# Substitutions in a minibinder against a Nocardioides T7SS signal domain protein

The starting design is an 84-residue minibinder with three helices, set against a largely helical target: a putative T7SS secretion signal domain-containing protein from Nocardioides, or possibly one domain of it. All structures and binding effects described here are computed rather than measured.

Target sequence: MHGDADAIRRLARTMGEQGTTLRDEAGRLLARAETVTWEGLAADAMRQRVREQVTGLHWAAVLADEAADALGRHARAVEERGDLVGDLLGLVS

Starting design: MTFEDRLKDLQKLLKNVKAILKKLKKVKGVSDSIVNRIERVIKFIESTIRLRKVGVAAEKAFAEAGPDDEEVDLAAAEAFITVN

Backbone model:
Amino acid sequence: MHGDADAIRRLARTMGEQGTTLRDEAGRLLARAETVTWEGLAADAMRQRVREQVTGLHWAAVLADEAADALGRHARAVEERGDLVGDLLGLVS
Amino acid sequence: MTFEDRLKDLQKLLKNVKAILKKLKKVKGVSDSIVNRIERVIKFIESTIRLRKVGVAAEKAFAEAGPDDEEVDLAAAEAFITVN
Repeated sequence: MHGDADAIRRLARTMGEQGTTLRDEAGRLLARAETVTWEGLAADAMRQRVREQVTGLHWAAVLADEAADALGRHARAVEERGDLVGDLLGLVS
Repeated sequence: MTFEDRLKDLQKLLKNVKAILKKLKKVKGVSDSIVNRIERVIKFIESTIRLRKVGVAAEKAFAEAGPDDEEVDLAAAEAFITVN
């Protein structure tokens, strides 16, 4: 019905789904790094880098959620602008 | 579930977010702040993919080595450092 607003809402929903996936991947990455039985300086360095990447993925998920929320607000603004134009046209007719 | 399986999931995730950004650039009135957030998500995913490729190589090298193989440990360390 509001084609542009609906398209933006679909982008918001899809972006939110990526945020959920990012959190899942962060958890799986951490779990895998902690279960590796490999030892030594290289293994320790890899685990440290993995922990840094897990933190980065959590921040990426926050950014994805914030983007999804902002896109939802934009879709509502587009819908409200369309409603206003329709109301004004109704006043003329 | 291996590092290779997680790499494919991350590559699919990167493709999905890039597709969202491409579609979003066609939408009028979207703030630069939204675009910037999505671009930062892409950068975090790309960084993680680079690390995961090194992790796959290191994991395979250690799986093939004996417990006292110092040469494999050094090779894994060098591969990890080279990515970063």

Binder helix 1 runs along the target from R32 to L11, presenting F3, L10, L13, V17 and I20, and its L24 reaches target L71. Binder helix 2 lays I34, I38, V41, F44, T48 and L51 along the target stretch from L71 back to R49. Binder R37 forms a salt bridge with target E66, and binder E59 with target R32. On helix 3, D73 and F80 touch target A42 and R49, respectively. This design is the first baseline, meaning the best design so far, from which each variant is made and against which it is judged. Every substitution is in the binder.

Variant 1. E59->D shortens the helix 2 acid that pairs with target R32. When this substitution is applied, binding to the target is expected to weaken. D59 still forms the salt bridge, but binder F62 leaves target W38 and binder K28 loses its backbone hydrogen bond with target H74. New packing of binder I20 on target L11 and binder I81 on target A42 does not appear to compensate. Holding the bridge with a shorter side chain may pull the binder into a less favorable position. E59 stays.

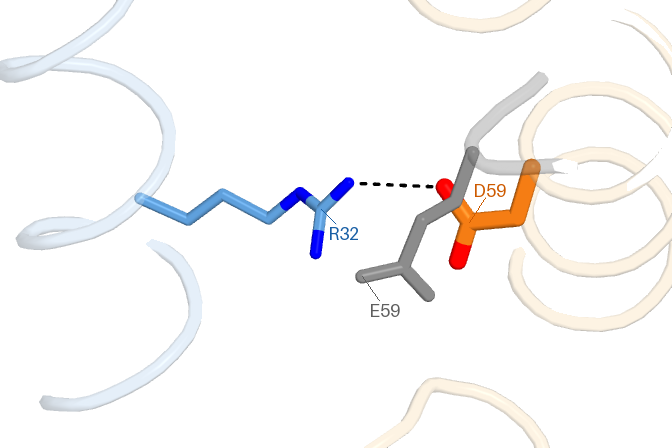
E59->D beside target R32, with the old binder laid onto the new pose, the old side chain in gray, the new one in orange and the target residue in blue. Here and below, any dashes link polar atoms that lie close in one sampled model; some don't hold up in repeat predictions, and the text doesn't count them.

Variant 2. F80->R puts a positive charge in place of the helix 3 ring that rests on target R49. On evaluation, this binder is predicted to bind about as strongly as the baseline. R80 finds no lasting partner. Elsewhere, binder R52 gains a hydrogen bond to target Q53, and the backbone bond between binder K28 and target H74 is lost. Either the ring contributes little in this design or the changes offset each other. The baseline is unchanged.

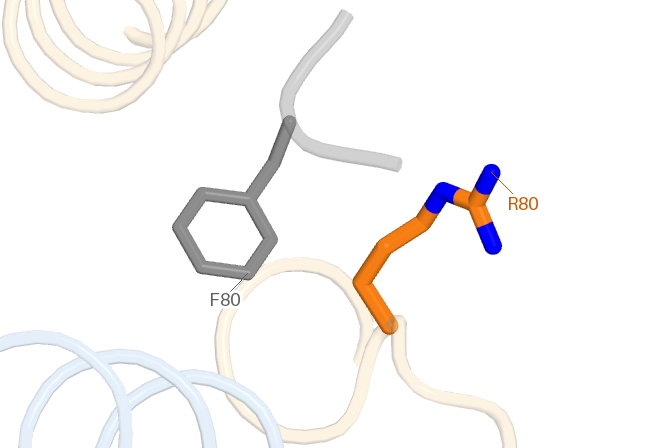
F80->R, with the old binder laid onto the new pose and no target residue close enough to be drawn.

Variant 3. V41->W enlarges a helix 2 residue that sits among target M15, A60, L63 and A64. As a variant of the baseline, it is predicted to be a far weaker binder. The complex has no reliable modelled arrangement, so no contacts can be assigned to W41. The likely cause is size: valine fits a close space between target helices, where an indole ring would force the surfaces apart. V41 stays.

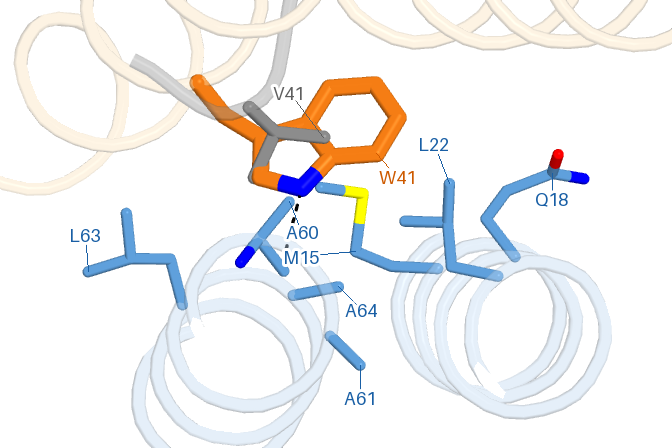
V41->W with target M15, Q18, L22, A60, A61, L63 and A64.

Variant 4. A77->E adds an acid on helix 3, where alanine only grazes target A42. The model suggests that this leaves affinity about where it was. E77 lies more fully against A42 but gains no salt bridge or hydrogen bond, which may be why the added contact brings no clear benefit. The substitution is not carried forward.

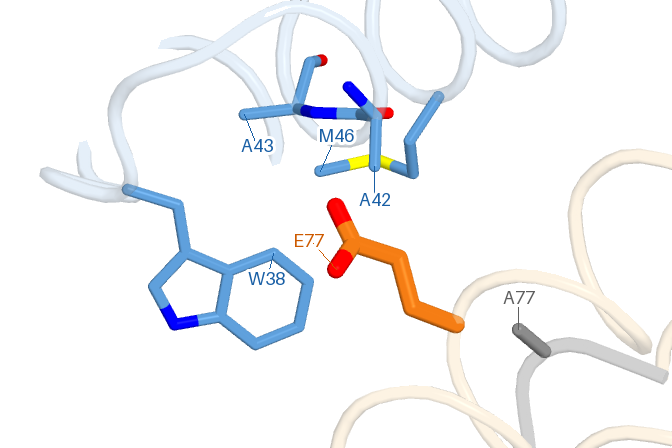
A77->E with target W38, A42, A43 and M46, the old binder laid onto the new pose.

Variant 5. I34->Y replaces the helix 2 isoleucine that lies against target A70 and L71. With this substitution, predicted binding suffers badly. The binder cannot be placed with confidence, leaving the tyrosine's contacts unknown. A long, rigid ring with a polar tip probably fits poorly on a nonpolar patch that accommodates a compact, branched side chain. I34 stays.

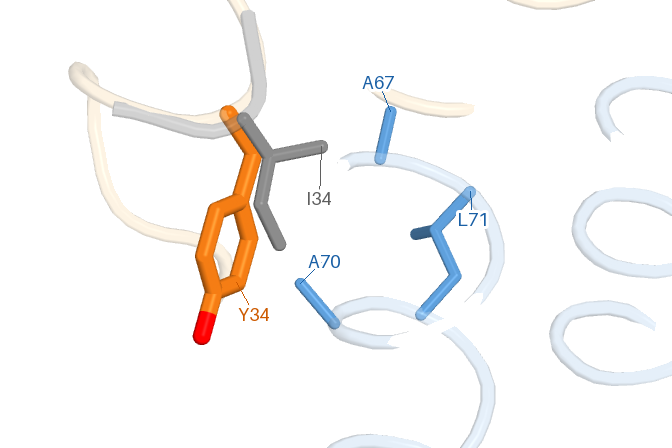
I34->Y with target A67, A70 and L71.

Variant 6. L24->V trims the helix 1 residue that touches target L71. When it is tried, binding to the target rises, per the model. V24 touches the same L71, so the contacts do not explain the gain. One possibility is that the shorter side chain keeps the hydrophobic contact with less crowding. This variant becomes the baseline.

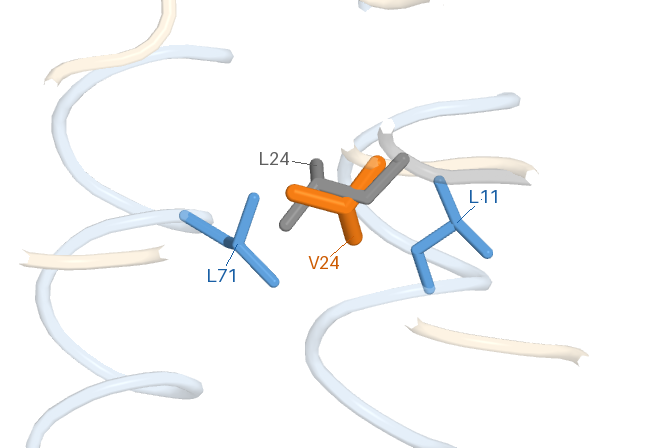
L24->V with target L11 and L71.

Variant 7. R37->A removes a helix 2 side chain that lies on target L63 and E66 and forms a salt bridge with the latter. Once it is applied, modelled binding should persist roughly unchanged. A37 only brushes target L63 and A67, and the bridge is gone. Salt bridges near solvent often yield little net energy because both charges are well hydrated when apart, and that may hold here. The baseline keeps R37.

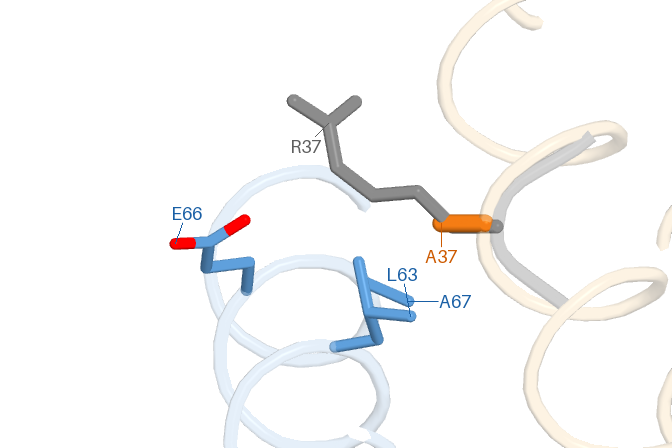
R37->A with target L63, E66 and A67.

Variant 8. R52->K exchanges one basic residue for another on helix 2, where arginine bridges to target E25 and leans on target L29. Evaluated against the baseline, this binder is predicted to bind more strongly. K52 holds no consistent contact with the target, while binder T48 gains a hydrogen bond to target Q53. The bulky, charged guanidinium group may cost more beside nonpolar L29 than its salt bridge returns, whereas a slimmer lysine could move aside. K52 joins V24 in the baseline.

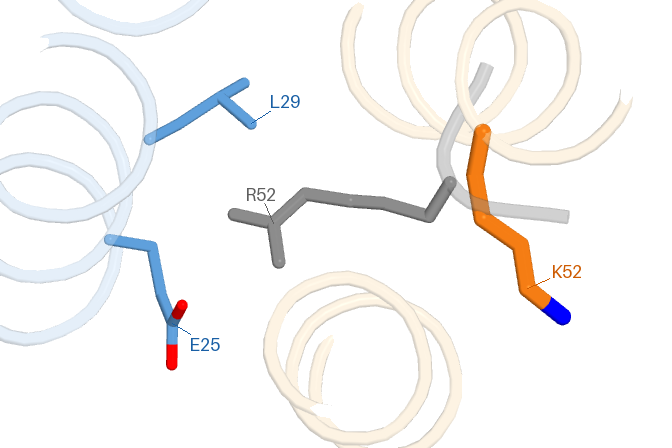
R52->K with target E25 and L29.

Variant 9. R37->K makes the same exchange at an arginine that now touches target L63, E66 and A67 and still pairs with the E66 charge. As a variant of the baseline, it is computed to be about equally effective. K37 preserves the packing but not the salt bridge, and binder T48 no longer rests against target Q53. Together with the alanine result, this suggests that the bridge to E66 is dispensable. R37 is retained.

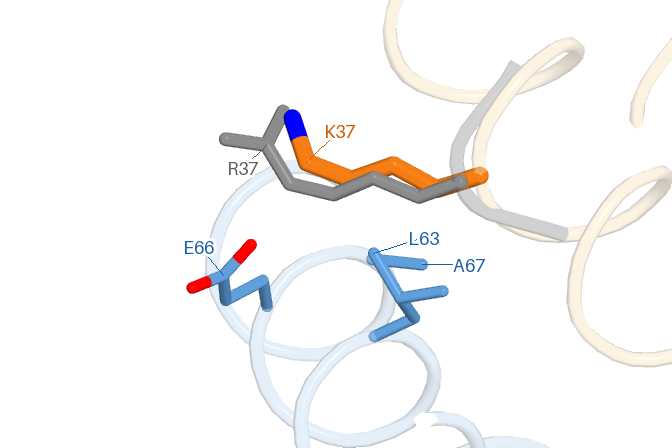
R37->K with target L63, E66 and A67.

Variant 10. T48->F puts an aromatic ring on helix 2, where threonine touches target Q53 and L57 and makes both backbone and side-chain hydrogen bonds with Q53. The model suggests that this leaves affinity far lower than before. F48 reaches target L29 and L57, but the bonds to Q53 vanish, including that from neighboring binder S47. Phenylalanine has no hydroxyl to offer, and its bulk probably disturbs the polar network around Q53. T48 stays.

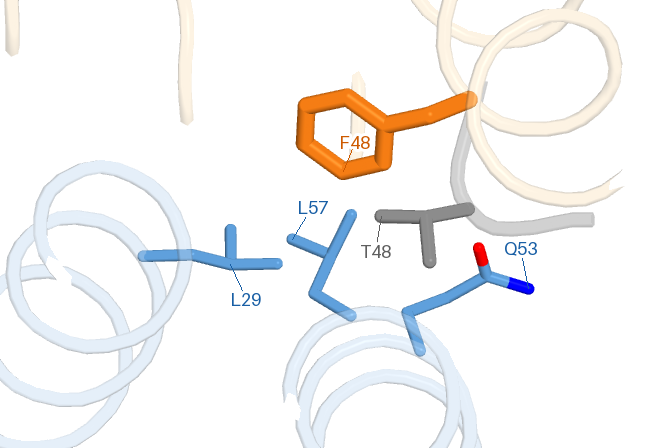
T48->F with target L29, Q53 and L57.

Variant 11. L10->M gives a more flexible side chain to the helix 1 position resting on target E25. In this case, predicted binding is essentially unaffected. M10 still rests on E25. Binder F44 gains a backbone hydrogen bond with target Q53, and binder S47 bonds to target R49. Meanwhile, F44 leaves target W59 and L63, and binder V17 leaves target M15. The gains and losses may cancel. The baseline keeps L10.

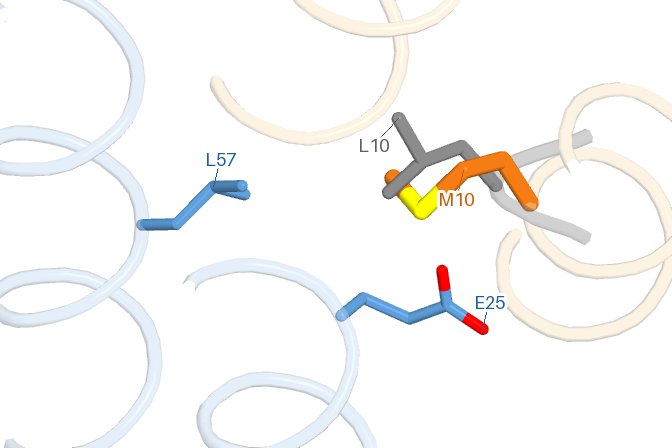
L10->M with target E25 and L57.

Variant 12. K52->L places a nonpolar residue where the helix 2 lysine has no settled target partner. When it is tried, binding rises sharply, per the model. L52 itself only skims target L29. Farther away, binder F3 gains packing on target W38, and binder D73 meets target G40 and hydrogen bonds to the backbone of target L41, while binder V17 loses target M15. The order of arginine, lysine and leucine suggests that a bulky charge is costly here, a slimmer one less so, and that removing the charge lets the surrounding interface settle. The baseline now carries V24 and L52.

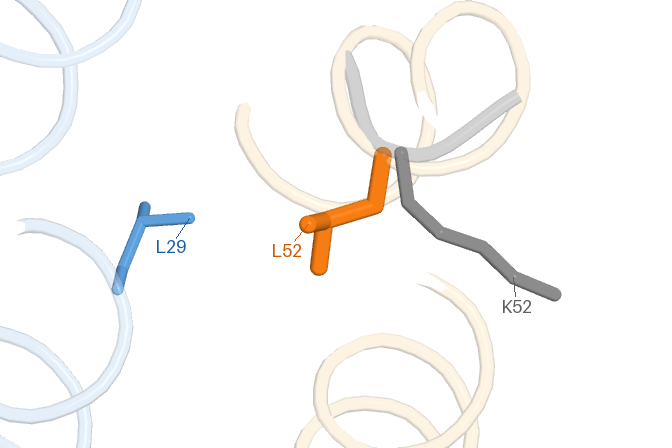
K52->L with target L29.

Variant 13. K28->S shortens a residue in the loop after helix 1 that has a backbone hydrogen bond with target H74. When it is applied, binding is expected to remain about the same. S28 keeps that bond, consistent with a main-chain interaction that depends little on the side chain. The substitution is not adopted.

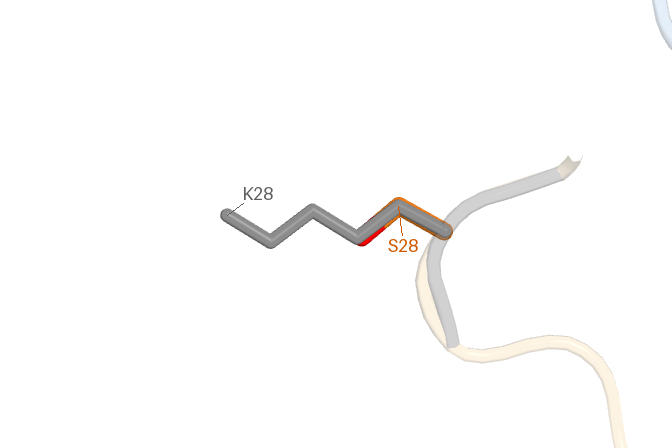
K28->S, with no target residue close enough to be drawn.

Variant 14. I20->D introduces an acid on helix 1, where isoleucine covers target T14, M15 and Q18. On evaluation, this binder is modelled as binding about as strongly as the baseline. D20 stays against M15, gives up T14 and forms a hydrogen bond to Q18. The site may be open enough to water to accept a charge, with the isoleucine's packing worth little. The baseline keeps I20.

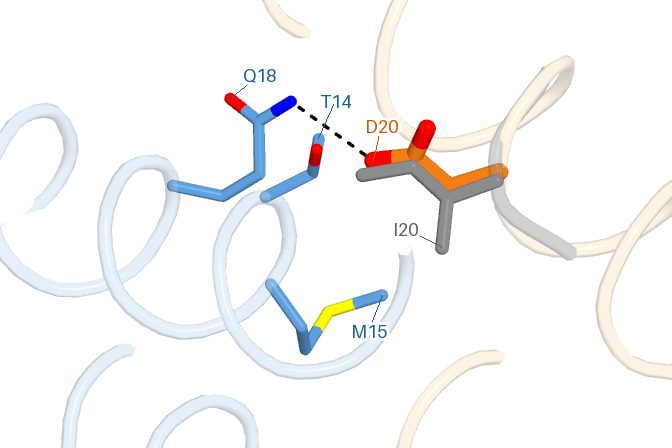
I20->D with target T14, M15 and Q18.

Variant 15. V17->I adds a carbon to the helix 1 valine that currently touches target Q18. As a variant of the baseline, it is predicted to bind about equally well. I17 keeps Q18 and restores the contact with target M15. That contact also comes and goes in earlier variants without tracking the outcome, so it is probably minor. V17 stays.

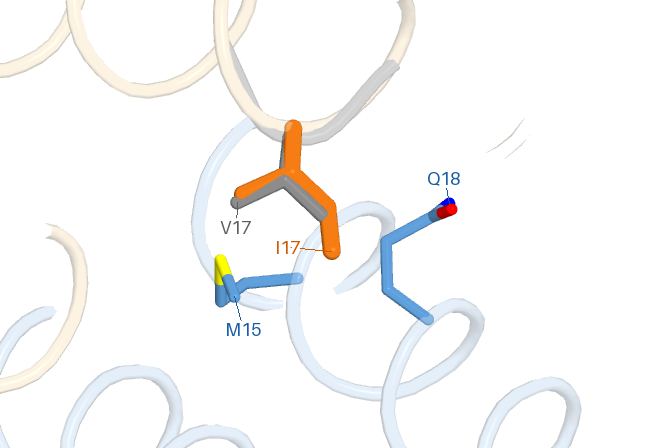
V17->I with target M15 and Q18.

Variant 16. V27->K puts a long, basic side chain at the loop position that touches target I8. The model suggests that affinity ends up about where it was. K27 lies along target I8 and L11 and forms a salt bridge with target D4, while binder V30 meets target H74. The cost of ordering and partly dehydrating a lysine may absorb the value of these contacts. The baseline is unchanged.

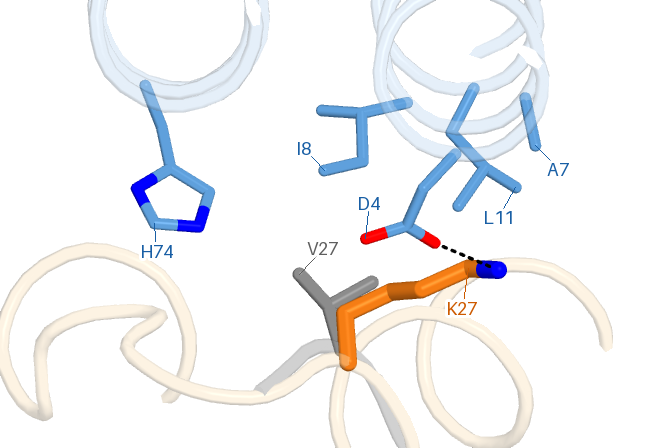
V27->K with target D4, A7, I8, L11 and H74.

Variant 17. I20->A cuts the helix 1 side chain lying on target T14, M15 and Q18 down to a methyl group. When it is tried, binding holds roughly steady, per the model. A20 makes only glancing contact with target L11, T14 and M15, and binder V24 picks up L11. Since both alanine and aspartate are tolerated, position 20 seems to carry little of the interface. The substitution is not carried forward.

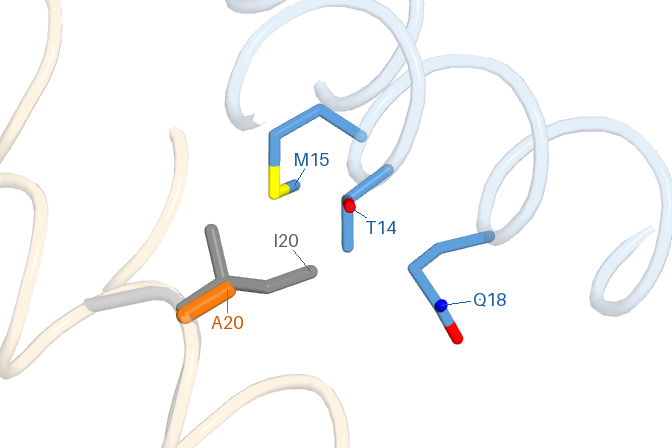
I20->A with target T14, M15 and Q18.

The best design overall is variant 12, which differs from the start by L24->V and R52->L, the latter reached by way of lysine. It is predicted to bind far better than the starting design, and its interface is modelled with confidence.

Final design: MTFEDRLKDLQKLLKNVKAILKKVKKVKGVSDSIVNRIERVIKFIESTIRLLKVGVAAEKAFAEAGPDDEEVDLAAAEAFITVN

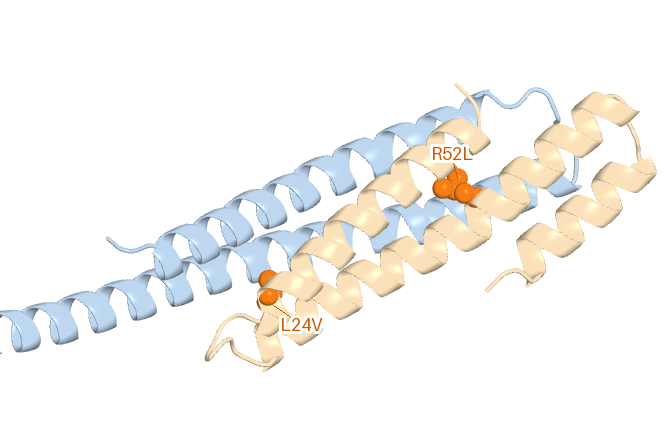
The whole final complex, with the target in pale blue, the binder in pale orange and the side chains changed by L24->V and R52->L as orange spheres.

The predictions favor a binder whose helix 2 fits the target closely with modestly sized side chains. That means compact hydrophobic residues at binder position 34, against target A70 and L71, and at position 41, against target A60, L63 and A64. It also means a small hydrogen-bonding residue at position 48, facing target Q53. At binder position 52, near target L29, leucine is favored over lysine and lysine over arginine. Valine is favored over leucine at position 24, and glutamate over aspartate at position 59, opposite target R32. In the final model, binder F3, F62 and F80 also gather around target W38, though no variant tests that cluster in its final form.

Binder positions 10, 17, 20, 27, 28, 37, 77 and 80 tolerate the substitutions tried, and extra contacts there bring no clear predicted gain. What the predictions disfavor is a shortened acid at 59, a basic residue at 52 and, above all, a large aromatic ring at 34, 41 or 48.